# Substitutions in a nanobody against cingulin

The target, cingulin from Streptococcus iniae (possibly a single domain): MGKLEDIYKTLKQKEDALETLENRFHARERERSDSYAELDHRRSQLELAIQDIYASANHFLHQEESINEESYSSLNRLVEMFQVELDEEYEREFRTLSLQEDDERQEYLKAHNRLEMSIEDLYRQKQELE

The starting nanobody, numbered sequentially rather than by an antibody scheme: QVQLQESGGGLVQAGGSLRLSCAASGTSISNYLLGWYRQAPGKERELVAGISSTGKTYYADSVKGRFTISRDNAKNTVYLQMNSLKPEDTAVYYCAVYEISIRRNILGYDYWGQGTQVTVSS

A model of the two together, with the target as the first chain:
């Protein structure tokens, strides 16, 4: 009698904990999705800023009396350097987010499995008492 | 504050070599785009070489094959190895550090050194 009642109480607690764990993980998934979207948005803003620098400098060069290929080559080189560095910064930030996602998924799977195994064991105990 | 100090300039005969150094303080340069610029008398400052945070290098056509940019992140220092020097390479050489940060929404916040004179005699 008391053993069976304790099993039912513990089952309820474990099942509630599982639901809480799942809800937290899905909330974190939404937060990570927002973080990826913010990363992409900021990358796009900085790409526009690079284009603004190019456009402004190009306009200045067209107004100069002695335009030459070296001046345009230097501008194109600078824009390329900035774009490459922006791409490298994006890859670093993306990798950081991806590693955090992997870590959180692994921790979730471990905790989920422990709760499921505990619940299964409690059902087995319950069945033996019935 | 970020501070940059160039060194290694001097007087050298045509065909000779010099190695410029730029020591940074006040920040780590490991995630920064780095560059060397030069300014000859009566001319505008021009980009000579650049190196990305992952080591990709860029050179002006006039120095390609003769100059090598490198970085030593542990020493917080960027280098310019200049070989086969010509009188046309005579200039004040400046190092520059560019910050591009998606996290802080910063593009091209730059720091410059004081410059080091390189003079190539014929």
């Amino acid at each position: 009698m008391g053993k069976l009642e304790d099993i039912y109480k513990t089952l309820k607690q474990k099942e509630d904990a599982l639901e809480t764990l799942e809800n937290r993980f899905h909330a974190r998934e939404r937060e990570r999705s927002d973080s990826y979207a913010e990363l992409d948005h900021r990358r796009s803003q900085l790409e526009l800023a690079i284009q603004d620098i190019y456009a402004s400098a190009n306009h200045f060069l067209h107004q100069e009396e002695s335009i030459n290929e070296e001046s345009y080559s230097s501008l194109n080189r600078l824009v390329e350097m900035f774009q490459v560095e922006l791409d490298e910064e994006y890859e670093r930030e993306f990798r950081t987010l991806s590693l955090q996602e992997d870590d959180e998924r692994q921790e979730y799977l471990k905790a989920h499995n422990r709760l499921e195994m505990s619940i299964e064991d409690l059902y087995r105990q319950k069945q033996e008492l019935e | 504050q970020v501070q940059l100090q160039e060194s290694g300039g001097g007087l050298v005969q045509a065909g000779g070599s010099l190695r410029l150094s730029c020591a940074a303080s006040g920040t780590s340069i490991s995630n920064y785009l780095l560059g060397w610029y030069r300014q000859a008398p009566g001319k505008e400052r021009e980009l000579v070489a650049g190196i990305s945070s992952t080591g990709k290098t860029y050179y002006a056509d006039s120095v390609k094959g003769r100059f090598t940019i490198s970085r030593d992140n542990a020493k917080n220092t960027v280098y310019l190895q200049m070989n086969s020097l010509k009188p046309e390479d005579t200039a004040v050489y400046y190092c520059a550090v560019y910050e591009i940060s998606i996290r802080r929404n910063i593009l091209g916040y730059d720091y410059w050194g004081q410059g080091t004179q390189v003079t190539v005699s014929s």

All structures and binding changes described here were computed, not measured.

Round 1. For L33R, S52A, S53Y and T54E together, the model expected binding to fall. In the starting design, binder Leu33 in CDR1 rested against the target's Met81, Phe82 and Glu85. In CDR2, Ser52 and Thr54 hydrogen-bonded to target Glu88, and Ser53 to Glu85, Glu88 and Arg92. The variant could not be placed reliably, but losing small hydroxyl side chains and adding a negative charge near Glu88 plausibly contributed. The starting design remained the running best.

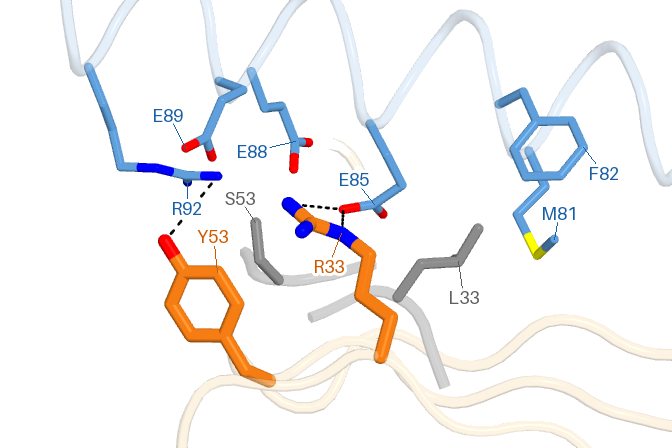
L33R and S53Y near target Met81, Phe82, Glu85, Glu88 and Arg92, with old side chains in gray, new ones in orange and target residues in blue. Only one of the repeated predictions is pictured each time, with dashes for its possible hydrogen bonds; only those that persist from model to model count as bonds in the text.

Round 2. Here S52E, Y58F, Y98F and L107N were examined, and predicted binding was greatly diminished. Binder Tyr58 in CDR2 had lain against target Arg77, Glu80, Met81 and Val84. In CDR3, Tyr98 had met target Phe82, and Leu107 had covered Ala49 and Ile50. No dependable pose emerged. The phenylalanines kept their rings, so likelier culprits were the polar asparagine on a hydrophobic patch and the glutamate facing target Glu88. All were discarded.

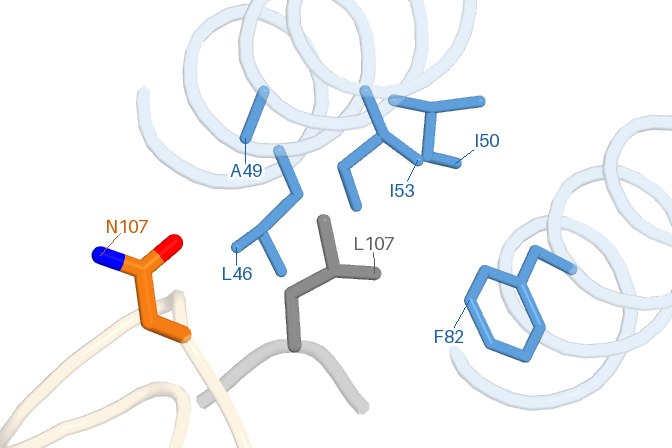
L107N laid onto the earlier pose, with target Ala49, Ile50, Ile53 and Phe82.

Round 3. Introducing L33F, Y98D, I102R and N105M gave much looser predicted binding. Binder Ile102 in CDR3 had nestled among target Leu39, Arg42, Leu86, Glu89 and Tyr90, whereas Asn105 only grazed Leu46. The new arrangement was uncertain. Charges at positions 98 and 102 may have been costly, since burying a charge against nonpolar surface strips away its water, and Leu33's contacts were at stake too. The running best stood.

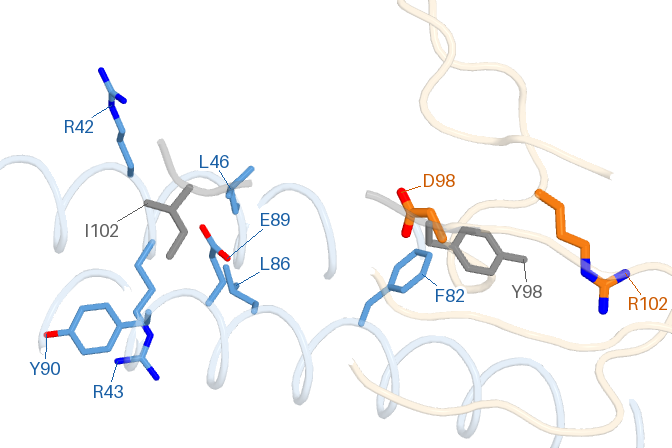
I102R and Y98D laid onto the earlier pose, with target Arg42, Phe82, Leu86, Glu89 and Tyr90.

Round 4. In the L33I variant, predicted recognition of the target was poorer. Isoleucine matches leucine in size and hydrophobicity but branches closer to the backbone. Although no trustworthy pose was obtained, this lone substitution suggested that shape mattered against target Met81, Phe82 and Glu85. Leu33 was retained.

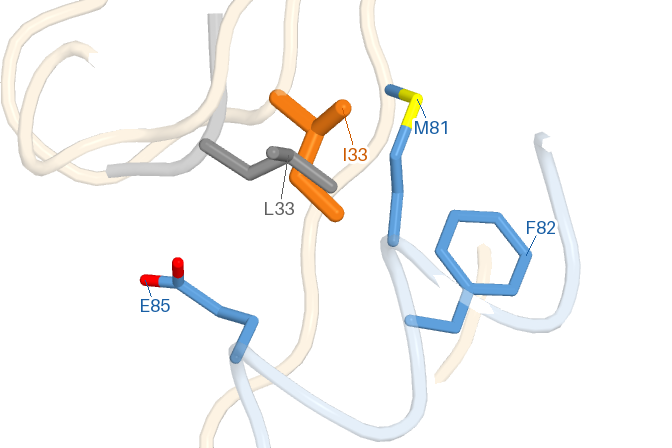
L33I beside target Met81, Phe82 and Glu85.

Round 5. The computed consequence of G50N for complex formation was a loss. Binder Gly50 in CDR2 had only brushed target Met81, and the variant's placement was unresolved. Glycine may have left room that a larger side chain crowded, or suited the local backbone. It stayed.

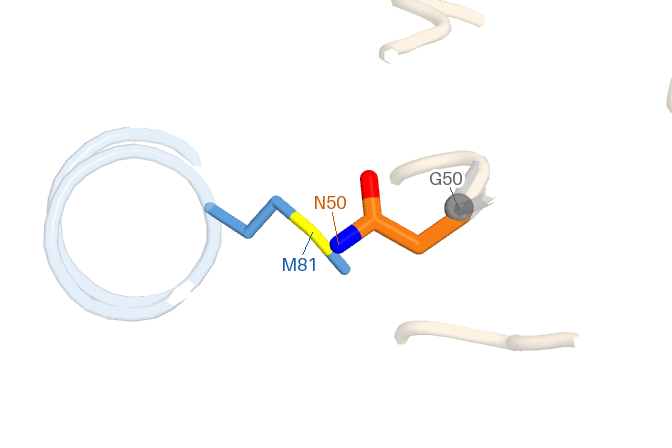
G50N laid onto the earlier pose, beside target Met81.

Round 6. For N31A, S53G, Y59L and Y98N, the model expected binding to fall sharply. Binder Asn31 in CDR1 had leaned on target Arg92, and Tyr59 in CDR2 had skimmed Arg77. With no reliable pose, the cause could only be inferred: glycine lacked the hydrogen-bonding hydroxyl of Ser53, and asparagine lacked the ring that Tyr98 set against target Phe82. None was kept.

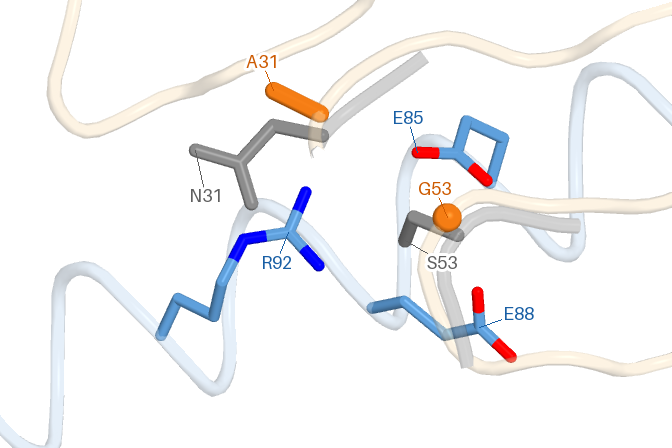
S53G and N31A laid onto the earlier pose, with target Glu85, Glu88 and Arg92.

Round 7. Here L33M, S52Q, Y59R and I106L were examined, and modelled binding was diminished. Binder Ile106 in CDR3 had made only glancing contact with target Leu46. Methionine reshaped the side chain facing target Met81 and Phe82, glutamine may have been too long to reproduce Ser52's bond to Glu88, and Arg59 brought positive charge near target Arg77. The pose was too uncertain to separate these possibilities, and the set was dropped.

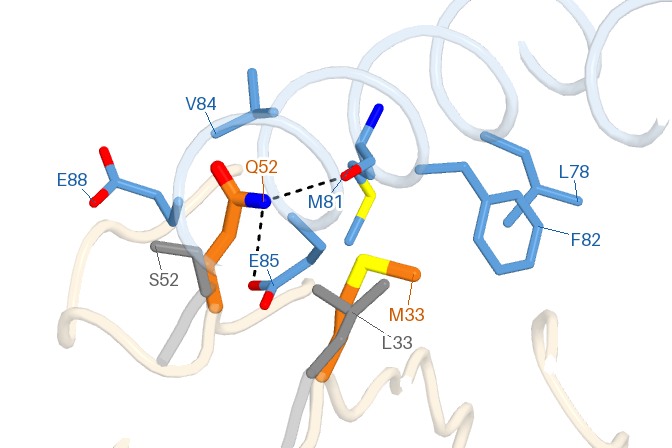
L33M and S52Q near target Met81, Phe82, Glu85 and Glu88.

Round 8. Introducing L33R alone gave much looser predicted binding, again without a credible pose. Arginine might have paired with target Glu85, but it probably suited nonpolar Met81 and Phe82 poorly. The same substitution had fared less badly with its companions in round 1, a reminder that effects need not add up. Leu33 stayed.

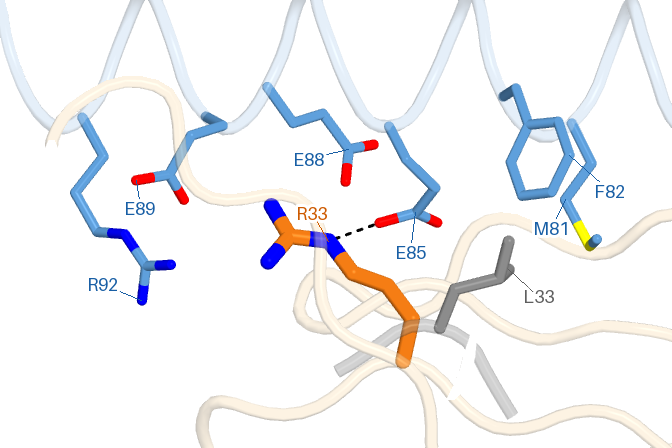
L33R with target Met81, Phe82, Glu85 and Glu88.

Round 9. In the variant with S53N, Y58D, I100V and L107D, predicted recognition was far poorer. Binder Ile100 in CDR3 had sat against target Phe82, Glu85 and Leu86, and valine merely shortened it. The aspartates were more drastic, replacing a ring near target Glu80 and Met81 and a hydrophobic side chain over Ala49 and Ile50. They were plausible causes, though Ser53's bonds were also at risk and no pose was secure. Nothing was carried forward.

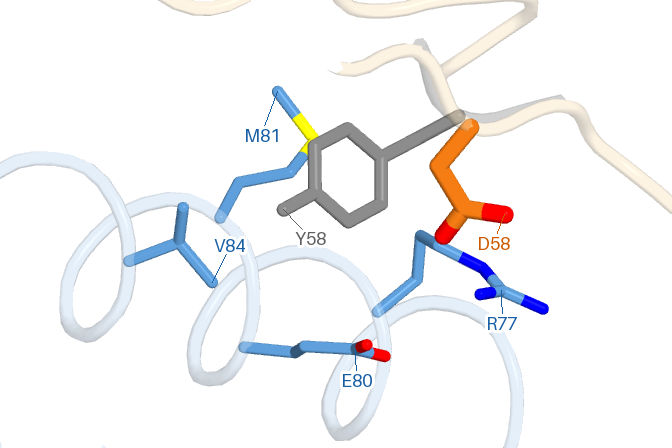
Y58D laid onto the earlier pose, with target Arg77, Glu80, Met81 and Val84.

Round 10. The modelled consequence of Y59H for complex formation was a loss. Binder Tyr59 had scarcely reached target Arg77, and the variant had no well-defined pose, so the contacts did not explain the result. The tyrosine was kept.

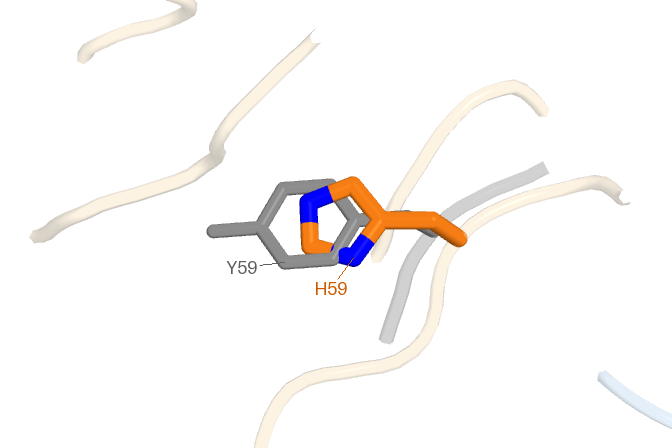
Y59H, with no target residue near enough to be drawn.

Round 11. For Y32K, S53R, S101N and N105F, the model expected a steep fall in binding. Binder Tyr32 in CDR1 had just grazed target Glu85, Ser101 in CDR3 had brushed Leu46 and Glu89, and Asn105 was similarly peripheral. Ser53 had the most to lose, and a long arginine may not have fitted its place beside target Glu85, Glu88 and Arg92. The variant could not be positioned with confidence and was set aside.

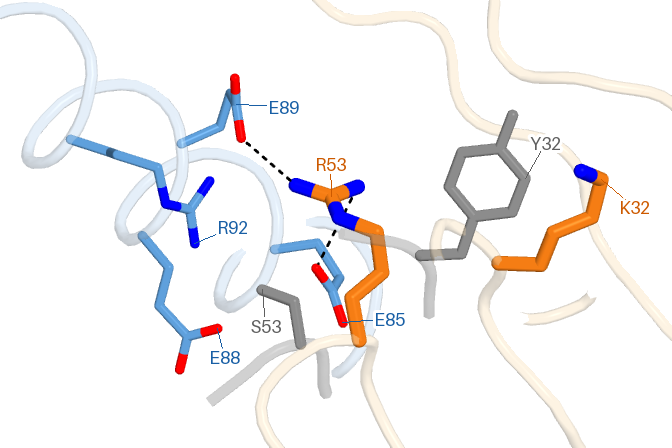
S53R and Y32K near target Glu85, Glu88, Glu89 and Arg92.

Round 12. Here N31G, Y32E, I100E and N105Y were examined, and predicted binding was severely diminished. The pose was undetermined, but both new glutamates would have lain near target Glu85, inviting repulsion. Glu100 also put a charge where isoleucine had met target Phe82 and Leu86, while Gly31 gave up the side chain that had touched Arg92. The running best was unchanged.

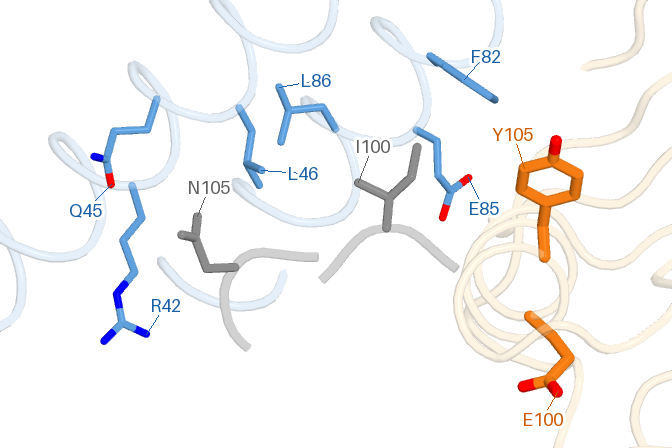
N105Y and I100E laid onto the earlier pose, with target Arg42, Leu46, Phe82, Glu85 and Leu86.

Round 13. Introducing Y32H, G50M, Y58E and I102G gave much looser modelled binding, with no convincing pose. Glycine would have vacated the space Ile102 filled among target Leu39, Leu86 and Tyr90. Glu58 traded a ring for a negative charge near target Glu80, and Met50 added bulk beside Met81. Any of these could have contributed, and none was adopted.

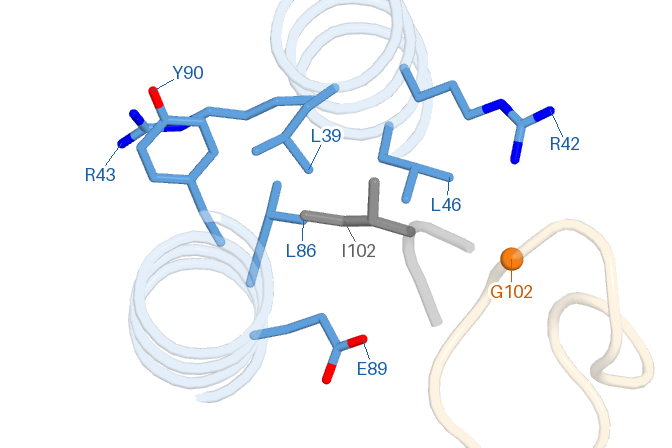
I102G laid onto the earlier pose, with target Leu39, Arg42, Leu86, Glu89 and Tyr90.

Round 14. In the S101K variant, predicted recognition was better. Serine had lightly touched target Leu46 and Glu89, whereas lysine sat near the like-charged Arg92. Elsewhere, binder Thr54 gained a backbone hydrogen bond to target Glu88, and Tyr58 lost contact with Val84. The lysine's own contacts did not explain the gain, which may have reflected a small shift in the interface. This variant became the running best.

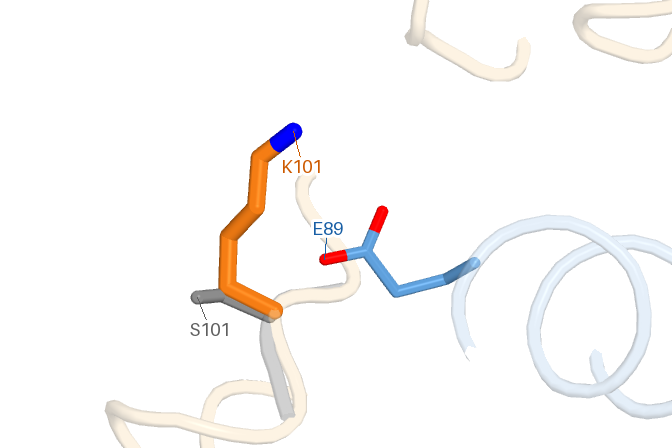
S101K beside target Glu89.

Round 15. The computed consequence of adding Y32K, S52N, T54Y and I100F was a large loss. Tyrosine removed the small hydroxyl side chain with which binder Thr54 engaged target Glu88, and phenylalanine may have crowded Phe82 and Leu86. Without a reliable pose, neither could be separated from the changes at positions 32 and 52. The S101K design remained the running best.

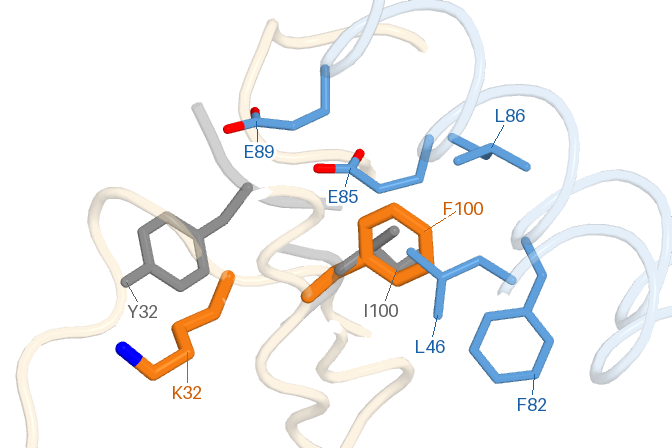
I100F and Y32K near target Phe82, Glu85, Leu86 and Glu89.

Round 16. For L34F, S52N, I100V and K101S, the model expected binding to rise. Binder Leu34 in CDR1 had made no steady contact, and phenylalanine just reached target Met81. Asn52 preserved the hydrogen bond to target Glu88, and Val100 still met Phe82, Glu85 and Leu86. Restoring Ser101 removed the positive charge near target Arg92. In the binder's framework, Glu44 gained contact with target Ile67, and Leu47 packed against Ser74 with a backbone hydrogen bond. Binder Asn31, Leu33 and Leu47 lost contact with target Arg92, Phe82 and Met81, respectively. No single substitution could be credited, but S52N and I100V had each appeared in a losing set, which showed how a loss can hide tolerable changes. This variant became the running best.

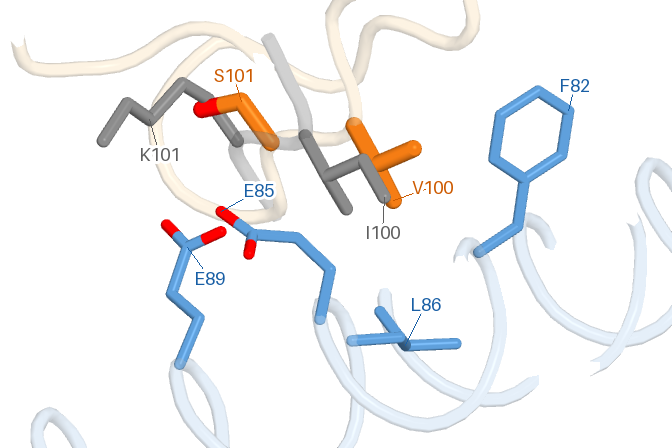
I100V and K101S with target Phe82, Glu85, Leu86 and Glu89.

The round 16 design was the best overall, differing from the start by L34F, S52N and I100V. Its predicted binding was far better than the starting design's, although its interface was modelled with only moderate confidence.

The final sequence: QVQLQESGGGLVQAGGSLRLSCAASGTSISNYLFGWYRQAPGKERELVAGINSTGKTYYADSVKGRFTISRDNAKNTVYLQMNSLKPEDTAVYYCAVYEVSIRRNILGYDYWGQGTQVTVSS

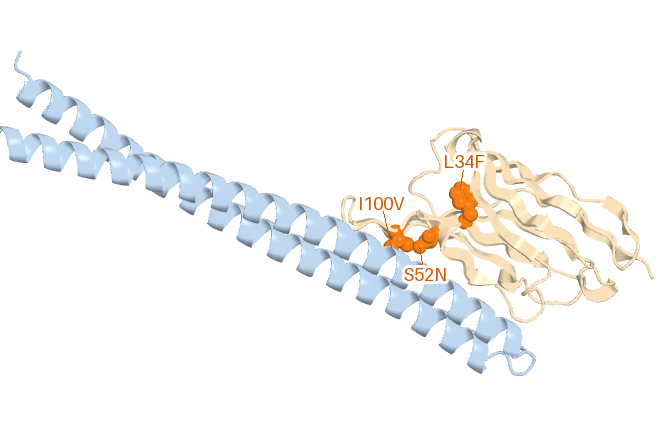
The final complex, with the target in pale blue, the binder in pale orange and side chains that differ from the start as orange spheres.

The predictions favored hydrophobic side chains of the right shape against the target's helices. In the final design, binder Leu33 met target Met81, Tyr98 met Leu78, Met81 and Phe82, and Val100 met Phe82 and Leu86. Binder Ile102 sat among target Leu39, Leu46, Leu86 and Tyr90, Leu107 covered Ala49, Ile50, Ile53 and Phe82, and Tyr58 lay along Arg77, Glu80 and Met81.

For the target's acidic residues, the predictions favored compact hydrogen-bonding partners, with binder Ser53 at Glu85 and Asn52 and Thr54 at Glu88. Binder Lys56 and Arg103 added salt bridges to target Glu88 and Glu93, though neither position was varied.

The predictions disfavored replacing binder Leu33, Gly50 or Tyr59, each of which lost ground when changed alone. Less certainly, because the evidence came from combined substitutions, they argued against charged or small polar residues at the hydrophobic positions, new acids near target Glu80, Glu85 and Glu88, and bulky side chains at binder positions 53, 54 and 100.